User: The target is an IPExxxVDY family protein from Flavobacteriales, possibly a single domain, and the binder is a 71-residue minibinder. How does the starting design sit?

Target: MALKKLQHIEIEDDFKLIGIHCQLDGYKLAFNLNKFLKISLENFDYKIVIDNVEYTFEMFKHDSETYNTKIYLFSNKSYGNIPSFEPNLFDTINSSVYLIDEKKNIDFFLKIEGGGFNYVSMINKIQGISMVQSSYLVNLKRPKSKYNLIFE

Starting design: HMSPAEILQFKLESFRFFFNHFAHEARRKKVDLTLEELKQLTKKAMSDEEIFVSEAELRSLYRKFLAQLAQ

Folding the sequences together gives this model.
Amino acid sequence: MALKKLQHIEIEDDFKLIGIHCQLDGYKLAFNLNKFLKISLENFDYKIVIDNVEYTFEMFKHDSETYNTKIYLFSNKSYGNIPSFEPNLFDTINSSVYLIDEKKNIDFFLKIEGGGFNYVSMINKIQGISMVQSSYLVNLKRPKSKYNLIFE
Amino acid sequence: HMSPAEILQFKLESFRFFFNHFAHEARRKKVDLTLEELKQLTKKAMSDEEIFVSEAELRSLYRKFLAQLAQ
């Protein structure tokens, strides 16, 4: 147990993370990423449970066994919950959560596992999408944020 | 510089992407959509481009949606 925690802390990340500032609906961004990057993102179910409340995130996955590559596009903000009709329940109304809480200003992330990608070229292609305001590599500071990126 | 075959493949892939997306959203929201409703949502998202999807493939996609909705 303790040895696995120490190994995890000292191990370099086996993925790259690109932040995307974009006002497109996530499915339209996924479609454009497929076109510009020549990948096959498809809807992927992802949810977390906090205090018995289920939070669903818009997410898409590309999985290539041939190139040993997995790419996930996800919204940083969960879908909103249905409002409570009980007048005394203030904390559950309109609640959404962030998956990467340390980067609340980033709309979408692209998590890339494996594959020898040229990330400069990749970011340039993402910038070519007309509704993308900016994209760049993201470094996370908190170990909790990295644990939140284990989707399977 | 796409060939006619490449254009057709792109349109087929685009149709499948949007169709499967709206089917996924309907399942998540627990909303029943007809085949025609899913088809029209898909066409609208593609900016009303003509789509060369066979009736057999369209019905196959819809049967998959219905099976997944029942779960």

Advisor: It binds through its first helix in the model. Binder Phe10, Ser14, Phe17, Phe18 and Phe22 cover a helical patch around target Tyr27 and Phe31. Further along, binder His21, His24, Glu25 and Arg28 meet target Asn43, Asp45 and Tyr79. All structures and binding effects here are computed estimates that only experiments could confirm.

User: Taking this as the parent sequence, what do Ile7→Glu, Glu37→Gln and Ser60→Asp do?

Advisor: None of these positions holds a steady contact, and the candidate is expected to bind much as before. The new side chains also stay clear of the target.

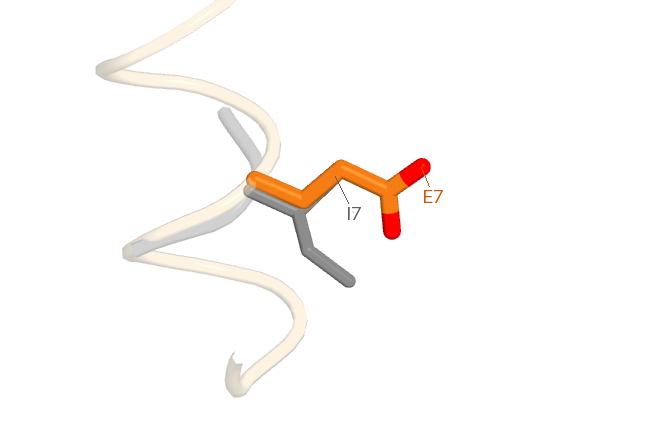
Ile7→Glu, with no target residue near enough to draw; close-ups show old side chains gray, new ones orange and target residues blue. Dashes in these pictures mark polar contacts in a single prediction; the text counts only contacts that most of the models share.

User: What about Phe18→Ile, Asn20→Arg and Glu25→Leu?

Advisor: Phe18 rests on target Tyr27 and Phe31, Asn20 grazes Asn43, and Glu25 hydrogen-bonds to Tyr79. Little net effect is predicted. Ile18 keeps only Tyr27 and Leu25 lets go, but the pose shifts and new contacts may compensate, including a salt bridge from binder Lys29 to target Asp91.

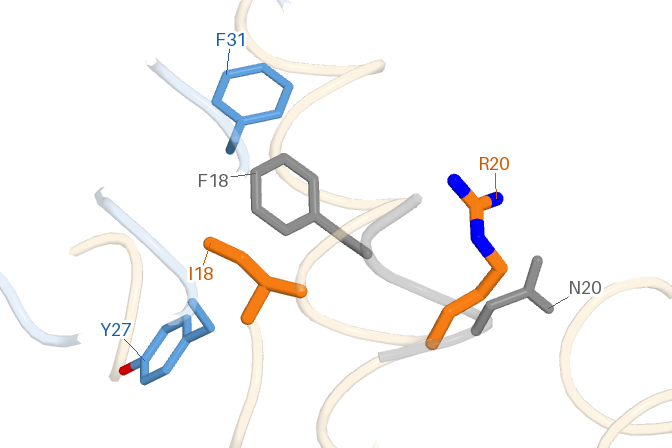
Phe18→Ile and Asn20→Arg, with target Tyr27 and Phe31.

User: And Phe17→Gln, Phe18→Glu and Glu25→Gln?

Advisor: Phe17 lies against target Tyr27, Ala30 and Phe31, beside Phe18, while Glu25 bonds to Tyr79. These changes are expected to hurt badly, leaving no reliable binding arrangement. Polar groups probably pay to shed water here without replacing the rings' packing.

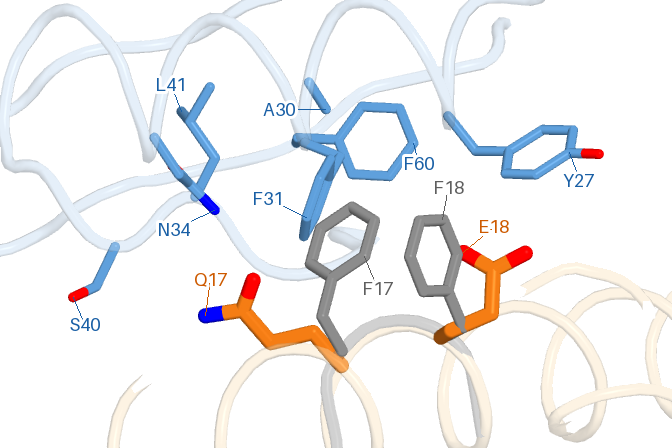
Phe17→Gln and Phe18→Glu, overlaid on the parent pose near target Tyr27, Ala30 and Phe31.

User: How do Phe10→Tyr, Phe18→Leu and His21→Glu fare?

Advisor: Phe10 covers target Phe31 and Lys35, Phe18 spans Tyr27 and Phe31, and His21 touches Tyr27 while hydrogen-bonding to Asn43. A large loss is expected, with no dependable pose. Glu21 may sit poorly near target Asp45 and Glu58, though no change is isolated.

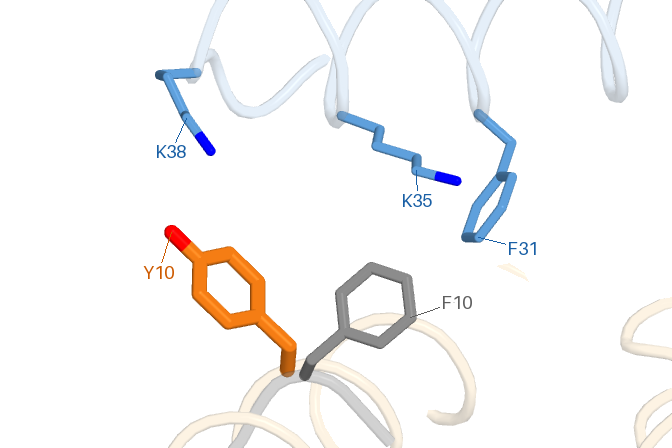
Phe10→Tyr, overlaid on the parent pose near target Phe31, Lys35 and Lys38.

User: Suppose we take Phe18→Lys and Phe22→Asp.

Advisor: Both rings press on target Tyr27, and Phe18 also on Phe31. This pair is expected to hurt severely, and the complex becomes uncertain. Charges are likely poor substitutes against an aromatic surface.

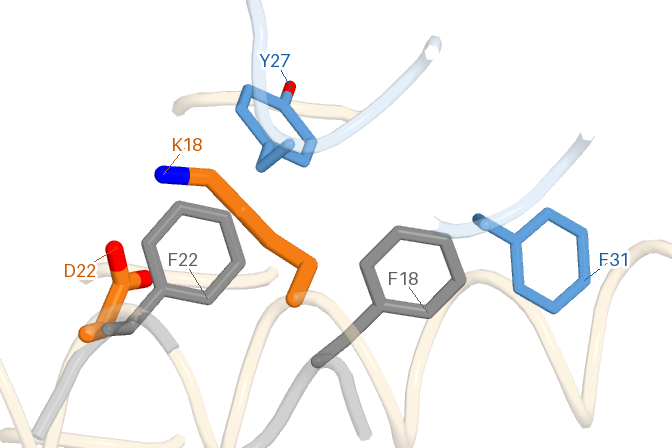
Phe18→Lys and Phe22→Asp, with target Tyr27 and Phe31.

User: What of Phe10→Met, Phe17→Met and Phe18→Trp?

Advisor: These rings surround target Phe31. Predicted binding falls sharply, with no convincing placement. Hydrophobicity alone seems insufficient: methionine lacks a flat face, and tryptophan may be too bulky.

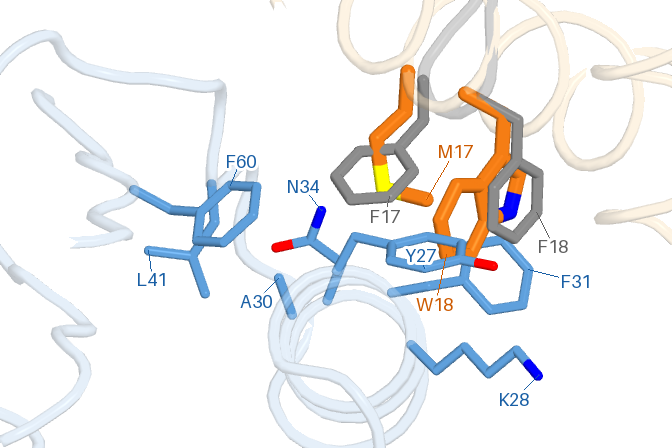
Phe17→Met and Phe18→Trp, overlaid on the parent pose near target Tyr27, Ala30 and Phe31.

User: And His21→Leu, Phe22→Leu and His24→Leu?

Advisor: His21 and Phe22 touch target Tyr27, both histidines bond to Asn43, and His24 also bonds to Asp45. Expect this to hurt greatly, as no trustworthy pose emerges. Leucine supplies neither rings nor side-chain hydrogen bonds, and either loss could matter.

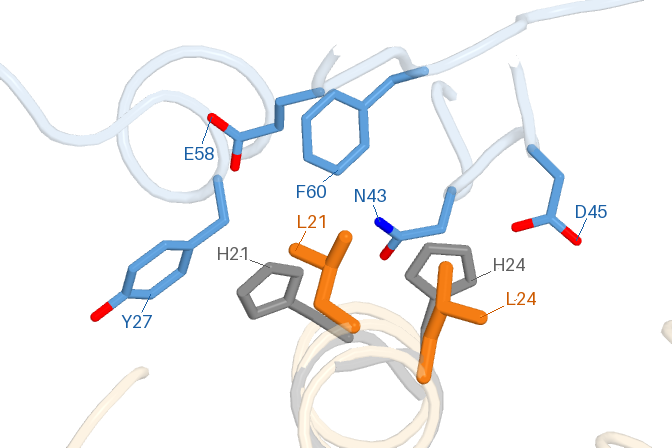
His21→Leu and His24→Leu, overlaid on the parent pose near target Tyr27, Asn43 and Asp45.

User: What happens with Phe17→Glu, His24→Tyr and Arg28→Trp?

Advisor: Phe17 sits in the hydrophobic patch, His24 bonds to target Asn43 and Asp45, and Arg28 leans on Tyr79. The expected harm is large, and the binder's position is unresolved. Burying a charge at 17 is a plausible cause.

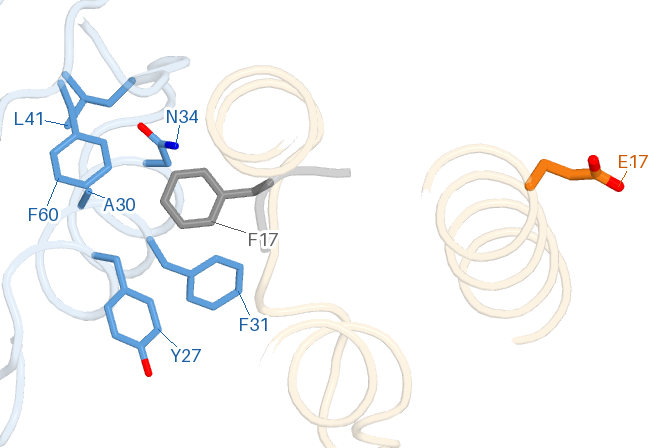
Phe17→Glu, overlaid on the parent pose near target Tyr27, Ala30 and Phe31.

User: How about Ser14→Glu, Phe22→Ala and Arg28→Leu?

Advisor: The originals touch target Phe31, Tyr27 and Tyr79, respectively. The candidate is expected to hurt binding. Glu14 still meets Phe31, but Ala22 falls short of Tyr27 and Leu28 only brushes its neighbors. That thinner packing may be responsible, along with binder Glu25 approaching the like-charged target Glu58.

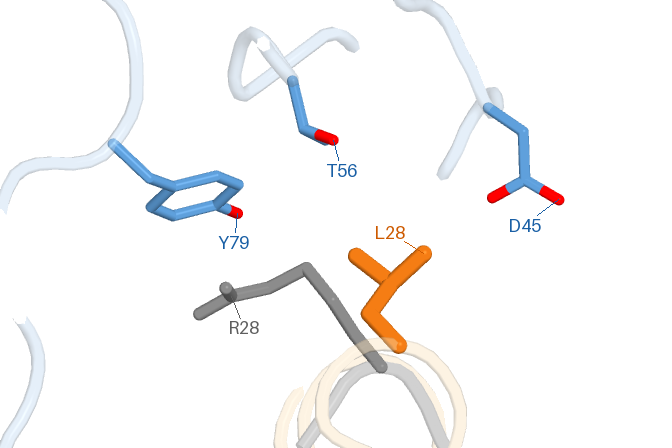
Arg28→Leu, with target Asp45, Thr56 and Tyr79.

User: What do His21→Ile and His24→Gln do?

Advisor: They replace the histidines bonded to target Asn43, with His21 also on Tyr27 and His24 on Asp45. They are expected to hurt a great deal, and no clear pose remains. Glutamine can hydrogen-bond, but apparently that cannot make up for losing both rings.

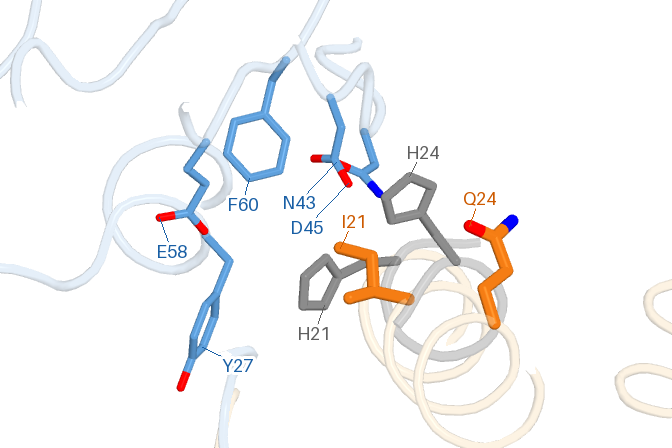
His21→Ile and His24→Gln, with target Tyr27, Asn43 and Asp45.

User: And His24→Phe with Glu36→Asp?

Advisor: His24 bonds to target Asn43 and Asp45, while Glu36 has no lasting contact. Predicted binding holds level. Phe24 lies against target Asn43, Phe44 and Asp45, suggesting that ring packing can replace the hydrogen bonds.

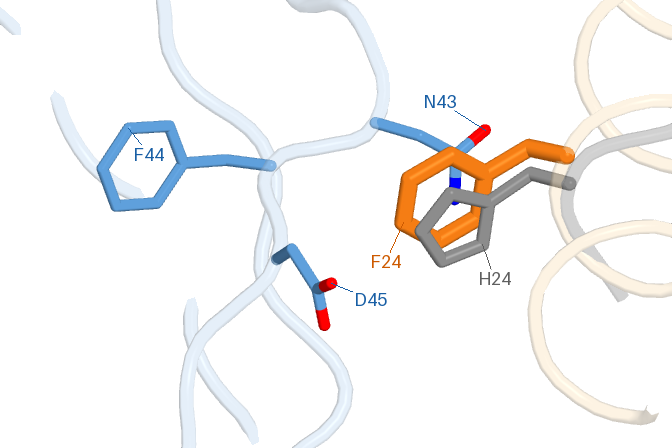
His24→Phe, with target Asn43, Phe44 and Asp45.

User: What about Leu12→Val and Lys29→Arg?

Advisor: Neither original steadily touches the target. The pair is expected to help, so it becomes the parent sequence. Arg29 just reaches target Tyr79, and binder Glu13, Phe18 and Arg28 gain packing on target Phe31, Lys28 and Thr56, respectively, although His24 loses its Asn43 bond. A subtle reseating may explain the gain.

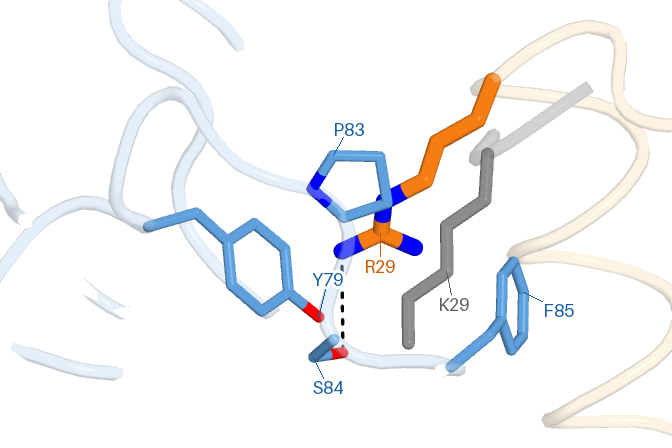
Lys29→Arg, with target Tyr79, Pro83, Ser84 and Phe85.

User: From there, what do Phe18→Leu, Phe22→Pro and His24→Tyr do?

Advisor: Phe18 touches target Tyr27, Lys28 and Phe31, Phe22 touches Tyr27, and His24 meets Asn43 and Asp45. This is expected to hurt heavily, with no credible pose. Proline probably disrupts the binding helix, besides removing a ring.

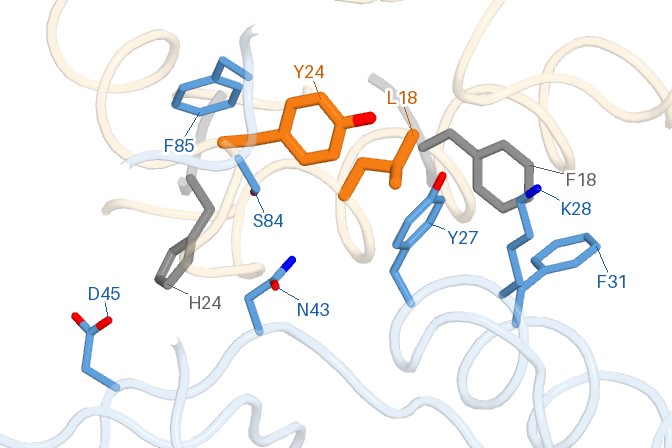
Phe18→Leu and His24→Tyr, overlaid on the parent pose near target Tyr27, Phe31, Asn43 and Asp45.

User: And Phe18→Tyr, Phe22→Gln and Ala45→Gln?

Advisor: All three originals touch target Tyr27; Phe18 also meets Lys28 and Phe31, and Ala45's backbone bonds to Lys28. A steep drop in binding is expected. Tyr18 keeps its contacts and Gln45 adds hydrogen bonds to Tyr27 and Lys28, yet Gln22 scarcely reaches Tyr27. Extra polar bonds apparently do not offset lost hydrophobic cover.

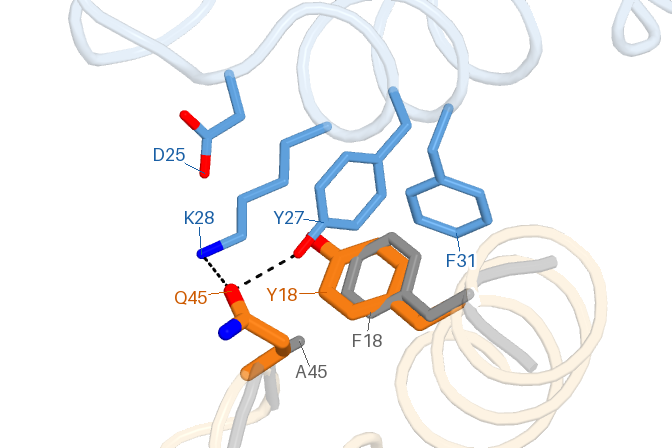
Phe18→Tyr and Ala45→Gln, with target Asp25, Tyr27, Lys28 and Phe31.

User: How do Ser14→Asp, His24→Gln and Lys44→Arg fare?

Advisor: Ser14 abuts target Phe31, His24 meets Asn43 and Asp45, and Lys44 has no steady partner. They are expected to hurt markedly, leaving the pose undefined. An acid against Phe31 or the missing ring at 24 could be responsible.

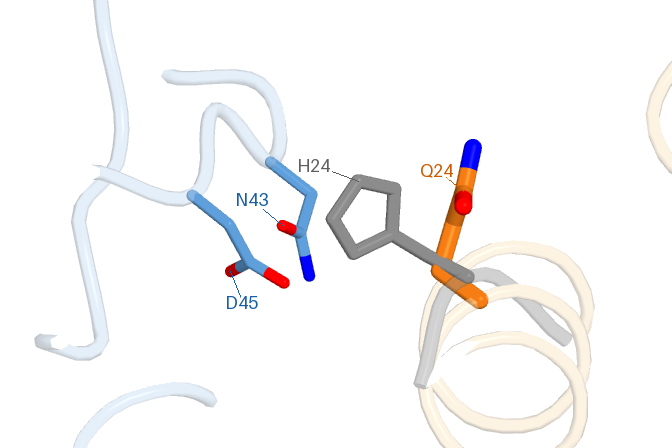
His24→Gln, with target Asn43 and Asp45.

User: What of Asn20→Thr, His24→Thr and Ala45→Val?

Advisor: Asn20 skims target Asn43, His24 meets Asn43 and Asp45, and Ala45 sits against Tyr27 and Lys28. The predicted loss is large, with no settled complex. These β-branched residues suit helices poorly, and valine may crowd Tyr27.

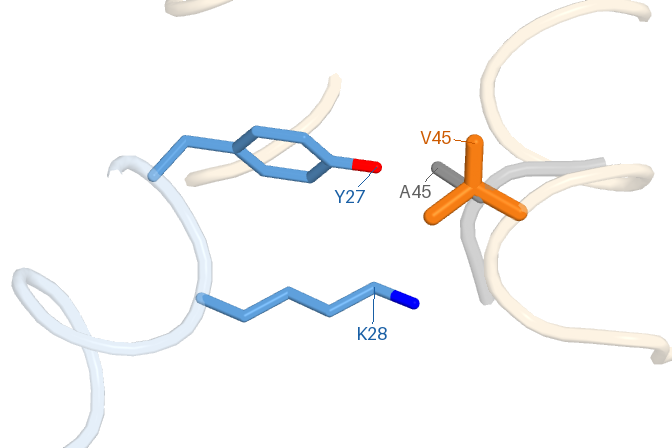
Ala45→Val, with target Tyr27 and Lys28.

User: And Ala23→Lys, Ser54→Asp and Ser60→Asp?

Advisor: None has a steady target contact. Together they are expected to help, and this candidate becomes the parent sequence. The new residues stay off the target, but binder Asp48 gains a salt bridge to target Lys28, Glu49 meets Phe31, and His24 regains its Asn43 bond. Binder Glu13 loses its contacts and Phe18 leaves target Lys28. The benefit seems indirect, and the contacts do not reveal which change causes it.

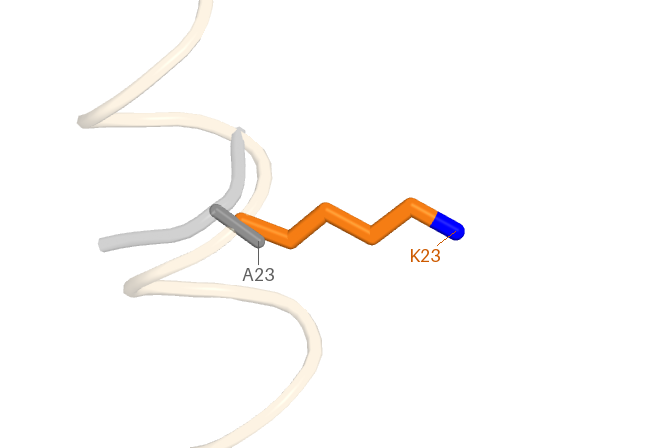
Ala23→Lys, with no target residue near enough to draw.

User: What do Val12→Leu, Lys23→Ala and Lys64→Arg do?

Advisor: These positions are off the interface, and no appreciable difference is expected. No contacts appear there, and the parent sequence stays. Since two changes are reversions, Val12 and Lys23 look dispensable, hinting that their companion changes matter more.

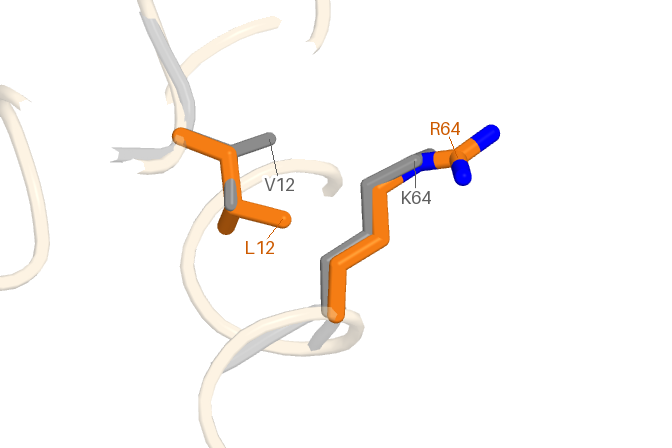
Val12→Leu and Lys64→Arg, with no target residue near enough to draw.

User: How about Arg16→Val, Phe18→Met and Glu25→Asp?

Advisor: Arg16 grazes target Glu42, Phe18 covers Tyr27 and Phe31, and Glu25 now only brushes Tyr79. Binding is expected to stay about even. Val16 loses a marginal contact and Asp25 keeps one, while flexible Met18 reaches both target rings, probably preserving the packing.

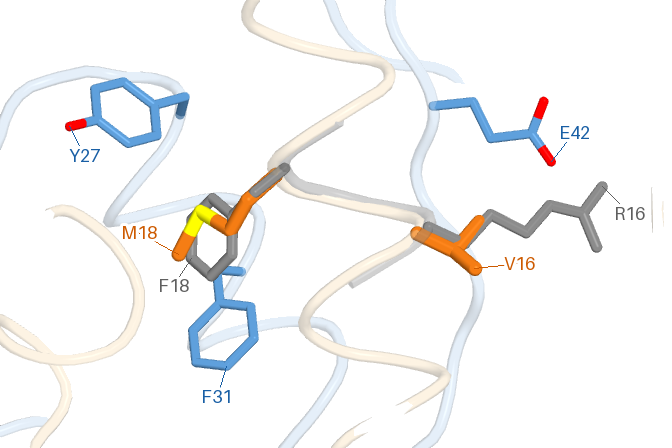
Phe18→Met and Arg16→Val, with target Tyr27, Phe31 and Glu42.

User: Which design comes out best overall?

Advisor: The one carrying Leu12→Val, Ala23→Lys, Lys29→Arg, Ser54→Asp and Ser60→Asp. It is predicted to bind far better than the start, with a confidently modelled interface.

Final design: HMSPAEILQFKVESFRFFFNHFKHEARRRKVDLTLEELKQLTKKAMSDEEIFVDEAELRDLYRKFLAQLAQ

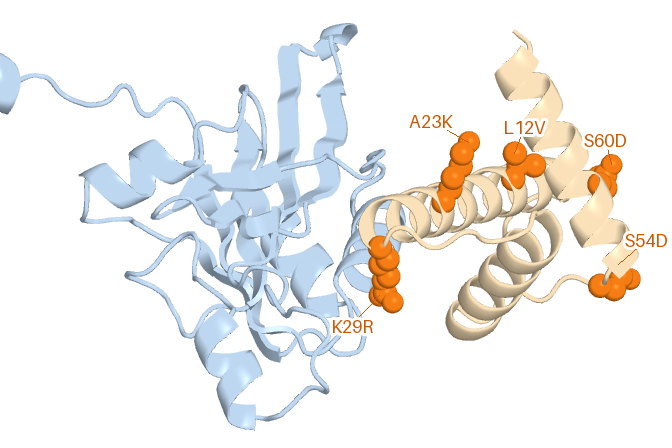
The final complex, with the target pale blue, the binder pale orange and changed side chains as orange spheres.

User: So what does this target want from a binder?

Advisor: The predictions favor hydrophobic cover over target Tyr27 and Phe31. On the binder, that means phenylalanine at 10, 17 and 22, small serine at 14, and phenylalanine, methionine or isoleucine at 18. They favor His21 bridging target Tyr27 and Asn43, and histidine or phenylalanine at 24 against Asn43 and Asp45. Around the edge, binder Arg28 rests on target Tyr79, Asp48 pairs with Lys28, and Glu49 and Ile51 add cover on Phe31.

They disfavor charged or polar replacements in the hydrophobic patch, proline in the binding helix, removing His21, and enlarging Ala45, though these lessons come from combined changes. The predicted gains arise from keeping the core intact and varying positions outside it.